Redesigning a nanobody against the kinase BtrW

The target is the serine/threonine-protein kinase BtrW from Eggerthella. The site combines a helical surface, carrying both charged and hydrophobic side chains, with neighboring loops, one of them rich in glycine.

Target sequence: MQTCTMRIEAALGNEPAVQRFLTEALGTTECPPKARKELRLAVEELFVNVARYAYDPGSGDVEVSVSLASDGCGARVVLRDGGVPFDPFGHADPEAPRSVEETPIGGLGIMMVKRLMDAHSYRYVDGCNEVTIAKRW

Starting nanobody: QLQLVESGGGLVQAGGSLRLSCTASGSYHQMGWFRQGPGKEREFVAVILSYGGSTYYVDSVKGRFTISRDNAKNTLYLQMNSLKSEDTAVYYCAAEYYGRGSITIYWGKGTRVTVSS

Backbone model:
Amino acid sequence: MQTCTMRIEAALGNEPAVQRFLTEALGTTECPPKARKELRLAVEELFVNVARYAYDPGSGDVEVSVSLASDGCGARVVLRDGGVPFDPFGHADPEAPRSVEETPIGGLGIMMVKRLMDAHSYRYVDGCNEVTIAKRW
Amino acid sequence: QLQLVESGGGLVQAGGSLRLSCTASGSYHQMGWFRQGPGKEREFVAVILSYGGSTYYVDSVKGRFTISRDNAKNTLYLQMNSLKSEDTAVYYCAAEYYGRGSITIYWGKGTRVTVSS
């Protein structure tokens, strides 16, 4: 399994650099255009959440790792930050069962991530949030 | 405190068009549309991301529906073209708000769309 890693300040202005890194890492495979777009959308949401919320107040870094499956038909992306502990996947899906009651747990972007990705997970390890997504094609 | 008001629903013939609007009383990060058909669970329709304006649609509406947002007016839109009877539902505006380490979703009361065949 081949892994590429980038460490960068978690600031909104750096999101384009993260996207270029992801594109370059995926460019070493036969990643279909649809899967590439879905991974870019998922990484956009996860990175923006770190940039906006992980270190508020303050600032810090995010480490982005892209691991390619040995069969060339998948990728795993890990975002690791040293911010406040927060599990984005630990909330209920925003598709609420009742129309009149507020059921406001989980984000719209995270709902999108869950729908686009084949797997997602979270752990808090060594003082860091570690968010993992995976897509196969 | 924070309110979402939908409008633009109504009765329309199959093949027709409607534009839904949702006006927000405050600033939100991400906004989207959901719908609930008769006897069905509420389902995702479309989302527009706050960063960069990227959009995502459920496959059943892709190419027919367009989500857009006017931040100056705090208004979310859903342009619905080539409507089918399957699109009959109550349509809900949803908005994502982030504060103090948590994410909250606010929902409108909904606007009914009925597509007659």
């Amino acid at each position: 399994m081949q892994t590429c890693t980038m460490r960068i300040e978690a600031a909104l202005g750096n999101e384009p650099a993260v996207q270029r890194f992801l594109t370059e890492a995926l460019g070493t495979t036969e990643c279909p255009p649809k899967a590439r777009k879905e991974l870019r959308l998922a990484v956009e949401e996860l990175f923006v959440n770190v940039a906006r919320y992980a270190y508020d107040p303050g600032s810090g870094d995010v480490e982005v790792s892209v691991s390619l499956a040995s069969d060339g038909c998948g990728a795993r992306v890990v975002l690791r930050d040293g911010g406040v502990p927060f599990d984005p996947f630990g909330h209920a899906d925003p598709e609420a069962p009742r129309s009149v009651e507020e059921t406001p747990i989980g984000g719209l972007g995270i709902m999108m991530v869950k729908r686009l990705m084949d797997a997602h997970s979270y752990r808090y390890v060594d003082g860091c949030n570690e968010v993992t997504i995976a897509k196969r094609w | 405190q924070l309110q979402l008001v939908e409008s633009g629903g109504g009765l329309v013939q199959a093949g027709g068009s409607l534009r839904l609007s949702c006006t927000a009383s405050g600033s939100y990060h991400q906004m989207g549309w959901f719908r609930q058909g008769p006897g069905k669970e509420r389902e995702f329709v479309a989302v527009i991301l706050s960063y960069g304006g990227s959009t995502y649609y459920v496959d059943s509406v892709k190419g027919r529906f367009t989500i857009s947002r006017d931040n100056a007016k705090n208004t979310l839109y859903l342009q619905m073209n080539s409507l089918k009877s399957e699109d009959t539902a109550v349509y809900y505006c949803a908005a994502e708000y982030y504060g103090r380490g948590s994410i909250t979703i606010y929902w409108g009361k909904g606007t009914r769309v009925t597509v007659s065949s």

Residues are numbered sequentially along each chain, not by an antibody scheme. All complexes are computed models, and the binding outcomes are predictions drawn from them, not measurements. Each step changes the reference, meaning the best design so far, and is compared with it.

Step 1 makes V47T and S50Y. Binder Val47 rests against target Met112, and binder Ser50 hydrogen bonds to target Arg52. Following these changes, predicted binding is greatly reduced, and the starting design remains the reference. The model cannot place the binder reliably. A hydroxyl beside methionine or a bulky ring in a serine's space could be responsible.

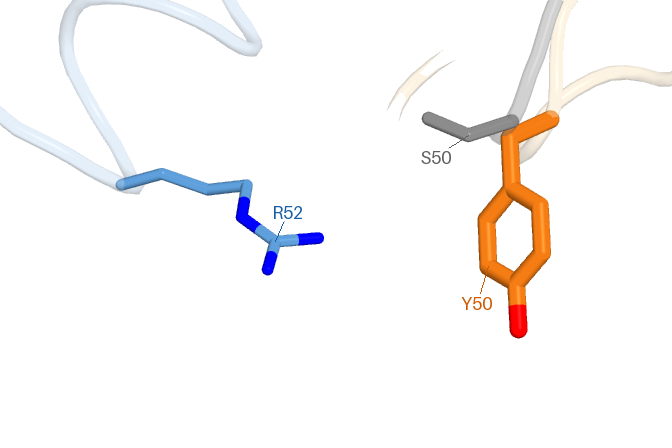
S50Y near target Arg52, with the old side chain gray, the new one orange and the target residue blue. Each close-up shows one of several predicted models, with close polar atoms joined by dashes; the text follows the consensus of the predictions, so the two can differ.

Step 2 pairs S54D with Y56G. Binder Ser54 hydrogen bonds to target Glu44, while binder Tyr56 covers target Met112 and Leu116. The predicted verdict is much weaker binding, so neither change is kept. No trustworthy complex emerges. Plausibly the aspartate repels target Glu44, while glycine leaves a hydrophobic patch bare.

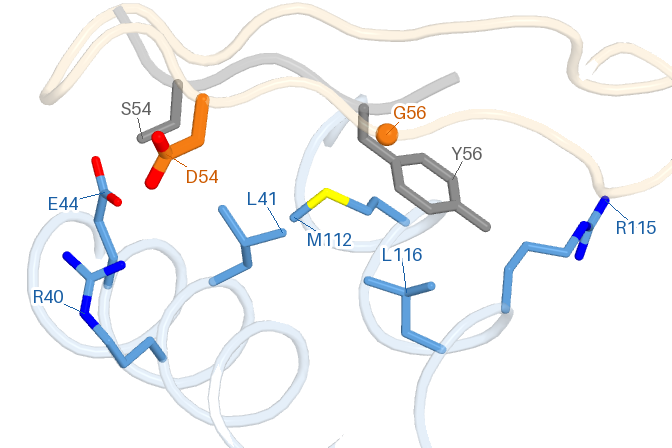
S54D and Y56G with target Leu41, Glu44, Met112 and Leu116.

Step 3 combines S54H, T55L and G101M. In the binder, Ser54 bonds to target Glu44, Thr55 grazes target Leu41, and Gly101 has no steady partner. This variant is predicted to be a poorer binder than the reference and is dropped. The histidine keeps the bond and meets target Leu41, while the other new side chains make no lasting contact. Binder Asp59 gains a salt bridge to target Lys34, but packing is lost between binder His29 and target Tyr53 and between binder Phe44 and target Met111, which may outweigh the gains.

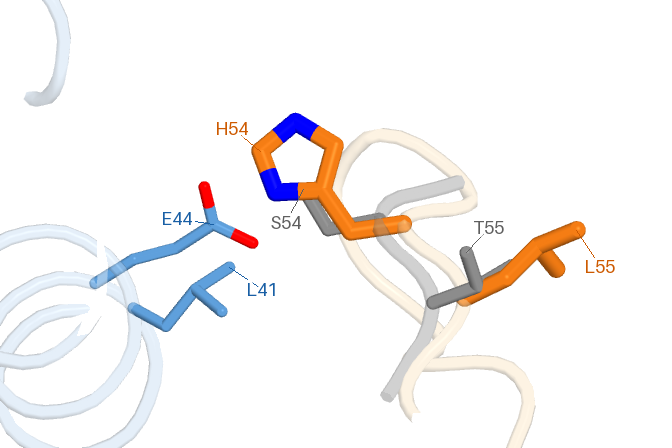
S54H and T55L beside target Leu41 and Glu44.

Step 4 makes Y51M and A95S. Binder Tyr51 lies against target Leu12, Glu15, Glu44 and Val48 and hydrogen bonds to the Leu12 backbone. Binder Ala95 brushes target Leu108. The variant loses a great deal of predicted affinity and is set aside. Methionine gives up the bond and the Glu15 contact, while serine touches the target as lightly as alanine. A flexible chain may replace a flat ring poorly, though a cost from A95S cannot be excluded.

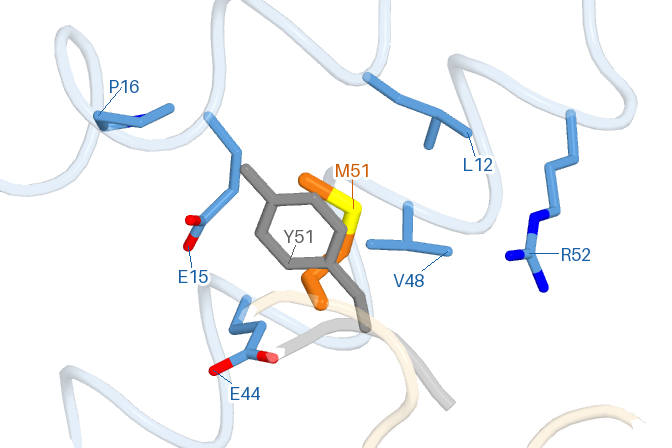
Y51M among target Leu12, Glu15, Glu44 and Val48.

Step 5 is G52S, at a binder glycine with no steady target contact. Carrying G52S, the binder forms a modeled interaction stronger than that of the reference, and replaces it. The serine hydrogen bonds to target Glu44 through both backbone and side chain. This pairing probably more than repays what is lost: the bond from binder Ser54 to the same glutamate, and the packing of binder His29 against target Tyr53.

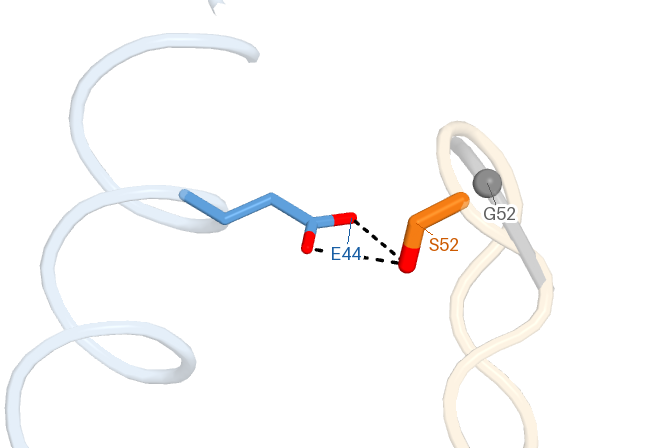
G52S next to target Glu44.

Step 6 combines L49F, Y51W and Y98V. Binder Leu49 touches target Met112, binder Tyr51 sits by target Leu12 and Val48, and binder Tyr98 bonds to target Asn49 and leans on target Tyr53. Following these changes, computed binding is reduced, and the reference stands. Phenylalanine meets target Leu41 and Glu44 instead of Met112, tryptophan bonds to target Glu15 instead of Leu12, and valine retains only the Tyr53 contact. Binder Ser50 also loses its bond to target Arg52, suggesting that the larger rings displace their loop.

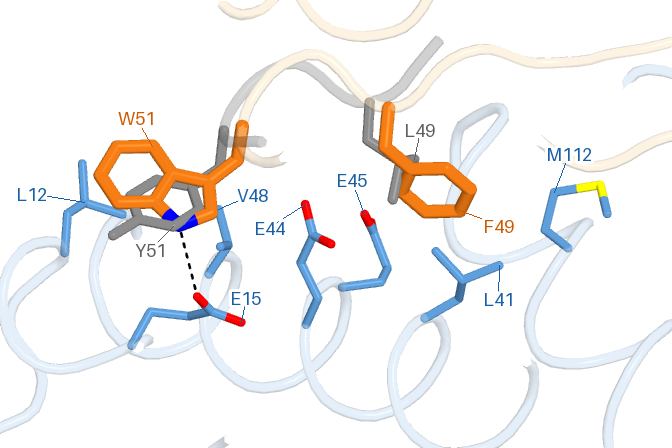
Y51W and L49F with target Leu12, Glu15, Leu41, Glu44 and Met112.

Step 7 is Y51F, removing the hydroxyl that links binder Tyr51 to the backbone of target Leu12. The predicted verdict is essentially unchanged binding, and tyrosine stays. Phenylalanine preserves the packing against target Leu12, Glu15, Glu44 and Val48, so the ring appears to matter more than the hydrogen bond.

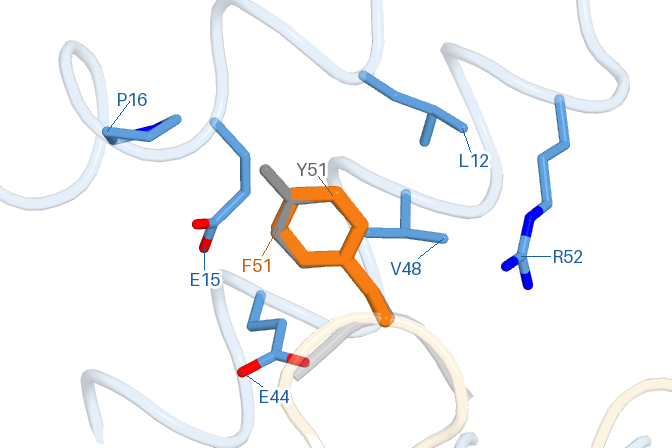
Y51F among target Leu12, Glu15, Glu44 and Val48.

Step 8 makes Y56L and I103Y. Binder Tyr56 covers target Met112 and Leu116, and binder Ile103 contacts target Phe86 and Gly107. The result is expected to be a poorer binder than the reference and is not kept. Both new residues retain those partners. Leucine adds target Leu41, and tyrosine adds target Gly106 and a hydrogen bond to target Asn49. The contacts do not explain the decline.

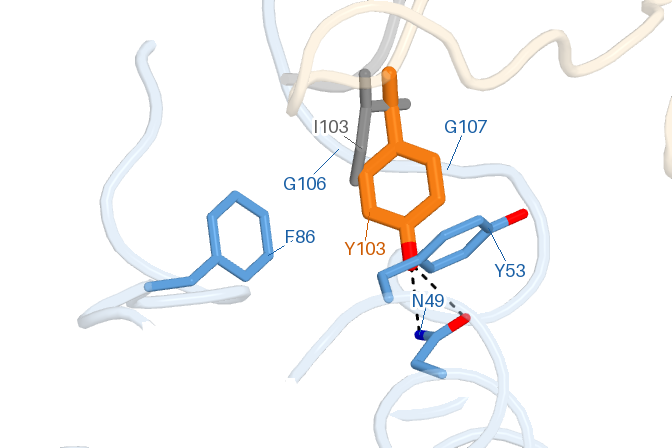
I103Y with target Asn49, Phe86, Gly106 and Gly107.

Step 9 is Y51D, replacing the binder ring that lies against target Leu12, Glu15, Glu44 and Val48. The variant loses predicted affinity heavily and is discarded. It has no dependable modeled placement. A short carboxylate probably suits this spot badly, giving up ring packing and bringing negative charge close to glutamates.

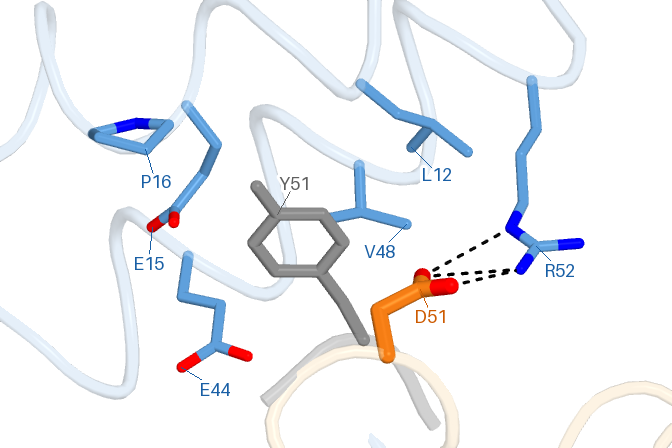
Y51D with target Leu12, Glu15, Glu44 and Val48.

Step 10 pairs E96D with I103M. Binder Glu96 lies against target Gly107 and Leu108 and bonds to the Leu108 backbone, but sits near the like charge of target Glu45. Binder Ile103 touches target Phe86 and Gly107. Carrying both changes, the binder forms a stronger predicted interaction and becomes the reference. The shorter aspartate keeps the loop contacts without the close approach to Glu45, and methionine moves to target Gly106. Binder His29 gains bonds to target Glu45 and Asn49 and packing against target Tyr53. Reduced repulsion is a likely contributor, although neither change is tested alone.

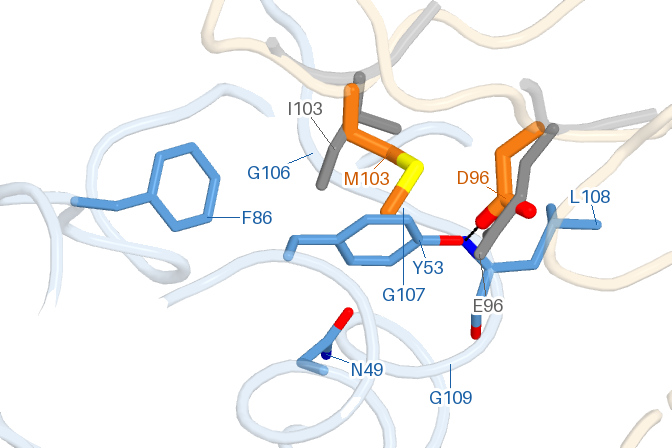
E96D and I103M by target Phe86, Gly106, Gly107 and Leu108.

Step 11 makes G32F and Y98L. Binder Gly32 scarcely reaches target Leu108, and binder Tyr98 rests on target Tyr53. Following the pair, modeled binding is reduced, so the reference holds. Phenylalanine contacts target Leu108 and Gly109, and leucine still meets Tyr53. However, binder Phe44 leaves target Met111 and Arg115 for Met112, hinting that added bulk disturbs the existing fit.

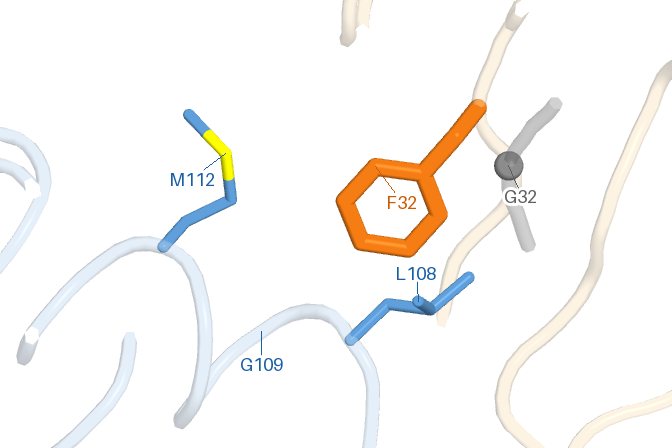
G32F near target Leu108, Gly109 and Met112.

Step 12 combines L49F, S50L and Y51S. Binder Leu49 touches target Glu44 and Met112, binder Ser50 bonds to target Arg52, and binder Tyr51 engages target Leu12, Glu15 and Val48. The computed verdict is sharply reduced binding, and none is retained. The binder shifts position. Phenylalanine adds target Leu41 and Glu45, but leucine finds no steady partner and serine only skims the surface. Binder His29 also loses target Asn49 and Tyr53. Removing both the ring and the arginine bond may unseat this loop.

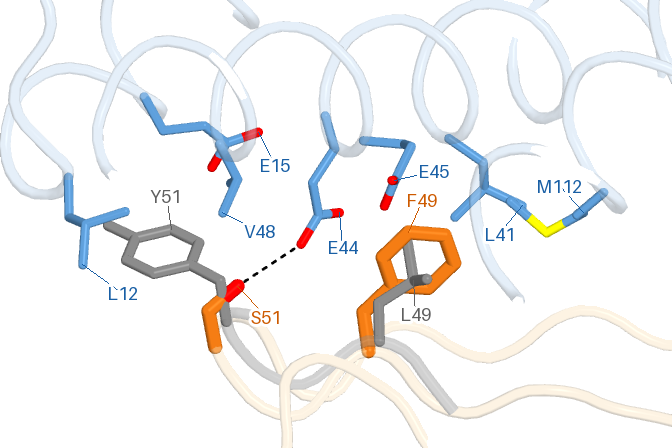
L49F and Y51S with target Leu12, Leu41, Glu44, Val48 and Met112.

Step 13 is R100H, at a binder arginine without a lasting target contact. The variant is predicted to be on par with the reference, which stays. Histidine also finds no stable partner, and although binder Trp107 picks up target Pro97, this position seems to contribute little.

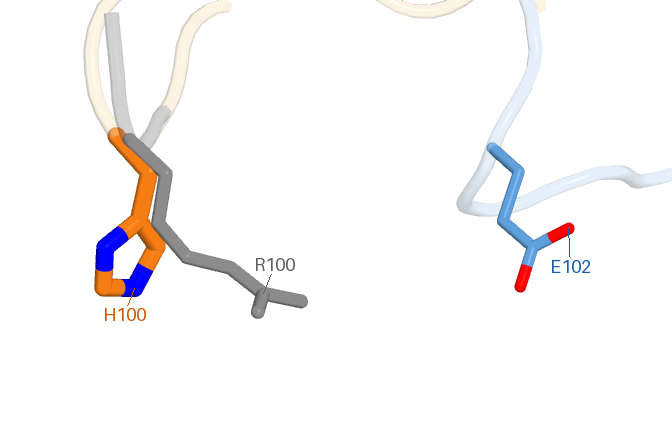
R100H with target Glu102.

Step 14 makes Y28T and H29N. Binder Tyr28 has no steady contact, whereas binder His29 bonds to target Glu45, Asn49, Arg52 and Tyr53. The variant roughly keeps its predicted affinity, and the reference is unchanged. Threonine stays unengaged, and asparagine bonds only to Arg52. Either the histidine's bonds are worth little, or new packing compensates, with binder Tyr51 meeting target Glu44 and binder Met103 meeting target Tyr53.

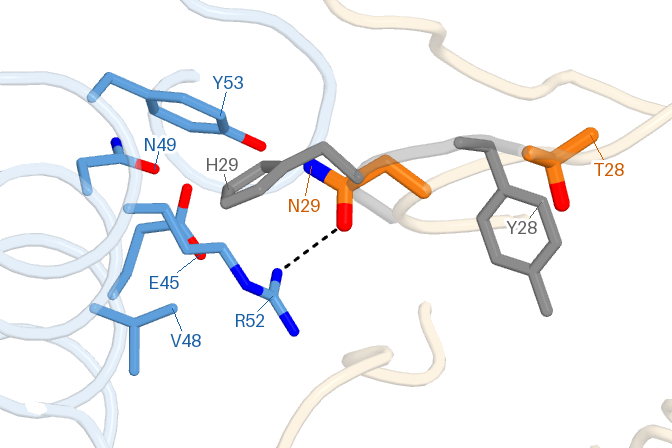
H29N and Y28T with target Glu45, Asn49, Arg52 and Tyr53.

Step 15 is L49D, at the binder leucine lying against target Glu44 and Met112. Carrying L49D, the binder forms a far weaker predicted interaction than the reference, so leucine stays. The model settles on no convincing arrangement. Burying a carboxylate beside methionine and glutamate would be expected to bring both a desolvation cost and repulsion.

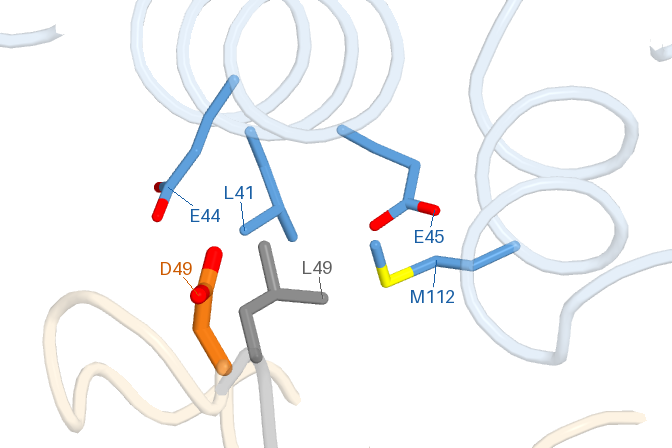
L49D with target Leu41, Glu44, Glu45 and Met112.

Step 16 combines Q30N, S102R and M103I. Binder Gln30 bonds to target Glu45 and touches target Leu108, binder Ser102 grazes target Phe86, and binder Met103 rests on target Gly106. Following these changes, predicted binding is enhanced, and the variant becomes the reference. Asparagine keeps the Glu45 bond, arginine makes no steady contact, and the restored isoleucine reaches target Tyr53 as well as Gly106. Binder His29 gives up its bonds to target Glu45 and Asn49. A shorter amide or better isoleucine packing may help, but their shares cannot be separated.

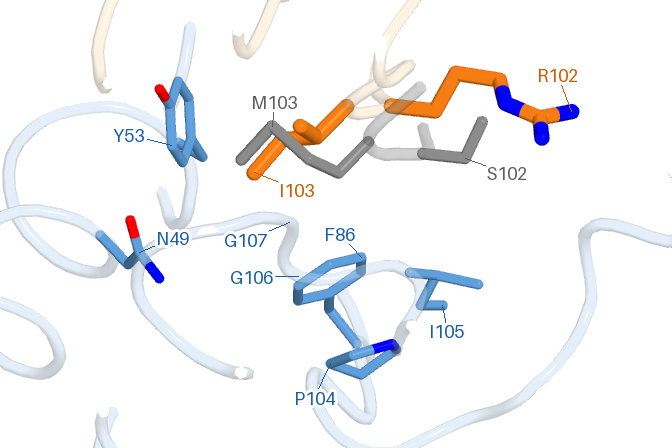
M103I and S102R near target Tyr53, Phe86 and Gly106.

The best design overall is that of step 16. It differs from the start by Q30N, G52S, E96D and S102R, has a confidently modeled interface, and is predicted to bind far better.

Final nanobody: QLQLVESGGGLVQAGGSLRLSCTASGSYHNMGWFRQGPGKEREFVAVILSYSGSTYYVDSVKGRFTISRDNAKNTLYLQMNSLKSEDTAVYYCAADYYGRGRITIYWGKGTRVTVSS

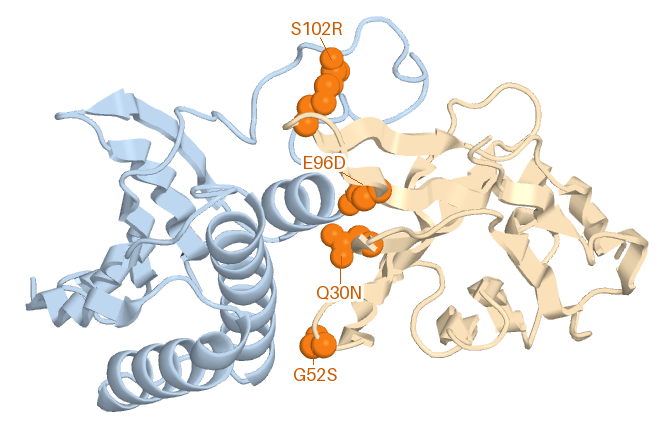
The final complex, with the target pale blue, the binder pale orange and side chains that differ from the start as orange spheres.

Against this target, the predictions favor tyrosine or phenylalanine at binder position 51, lying by target Leu12, Glu15 and Val48. They also favor compact polar partners for the charged helix: binder Ser52 for target Glu44, the one gain traced to a single change, alongside binder Ser50 for target Arg52 and binder Asn30 for target Glu45. In the preferred design, binder Phe34, Phe44, Val47, Leu49 and Tyr56 give hydrophobic cover to target Leu108, Met111, Met112 and Leu116. The glycine-rich target loop is held by binder Ile103, Ile105 and Asp96, a short acid that reaches the backbone while staying clear of target Glu45.

The predictions disfavor aspartate at binder positions 49 and 51, and possibly 54, all near target Glu44. Combinations that put larger rings at binder positions 32, 49, 50 or 103, or remove the ring at 56, also fare worse, even when they add contacts.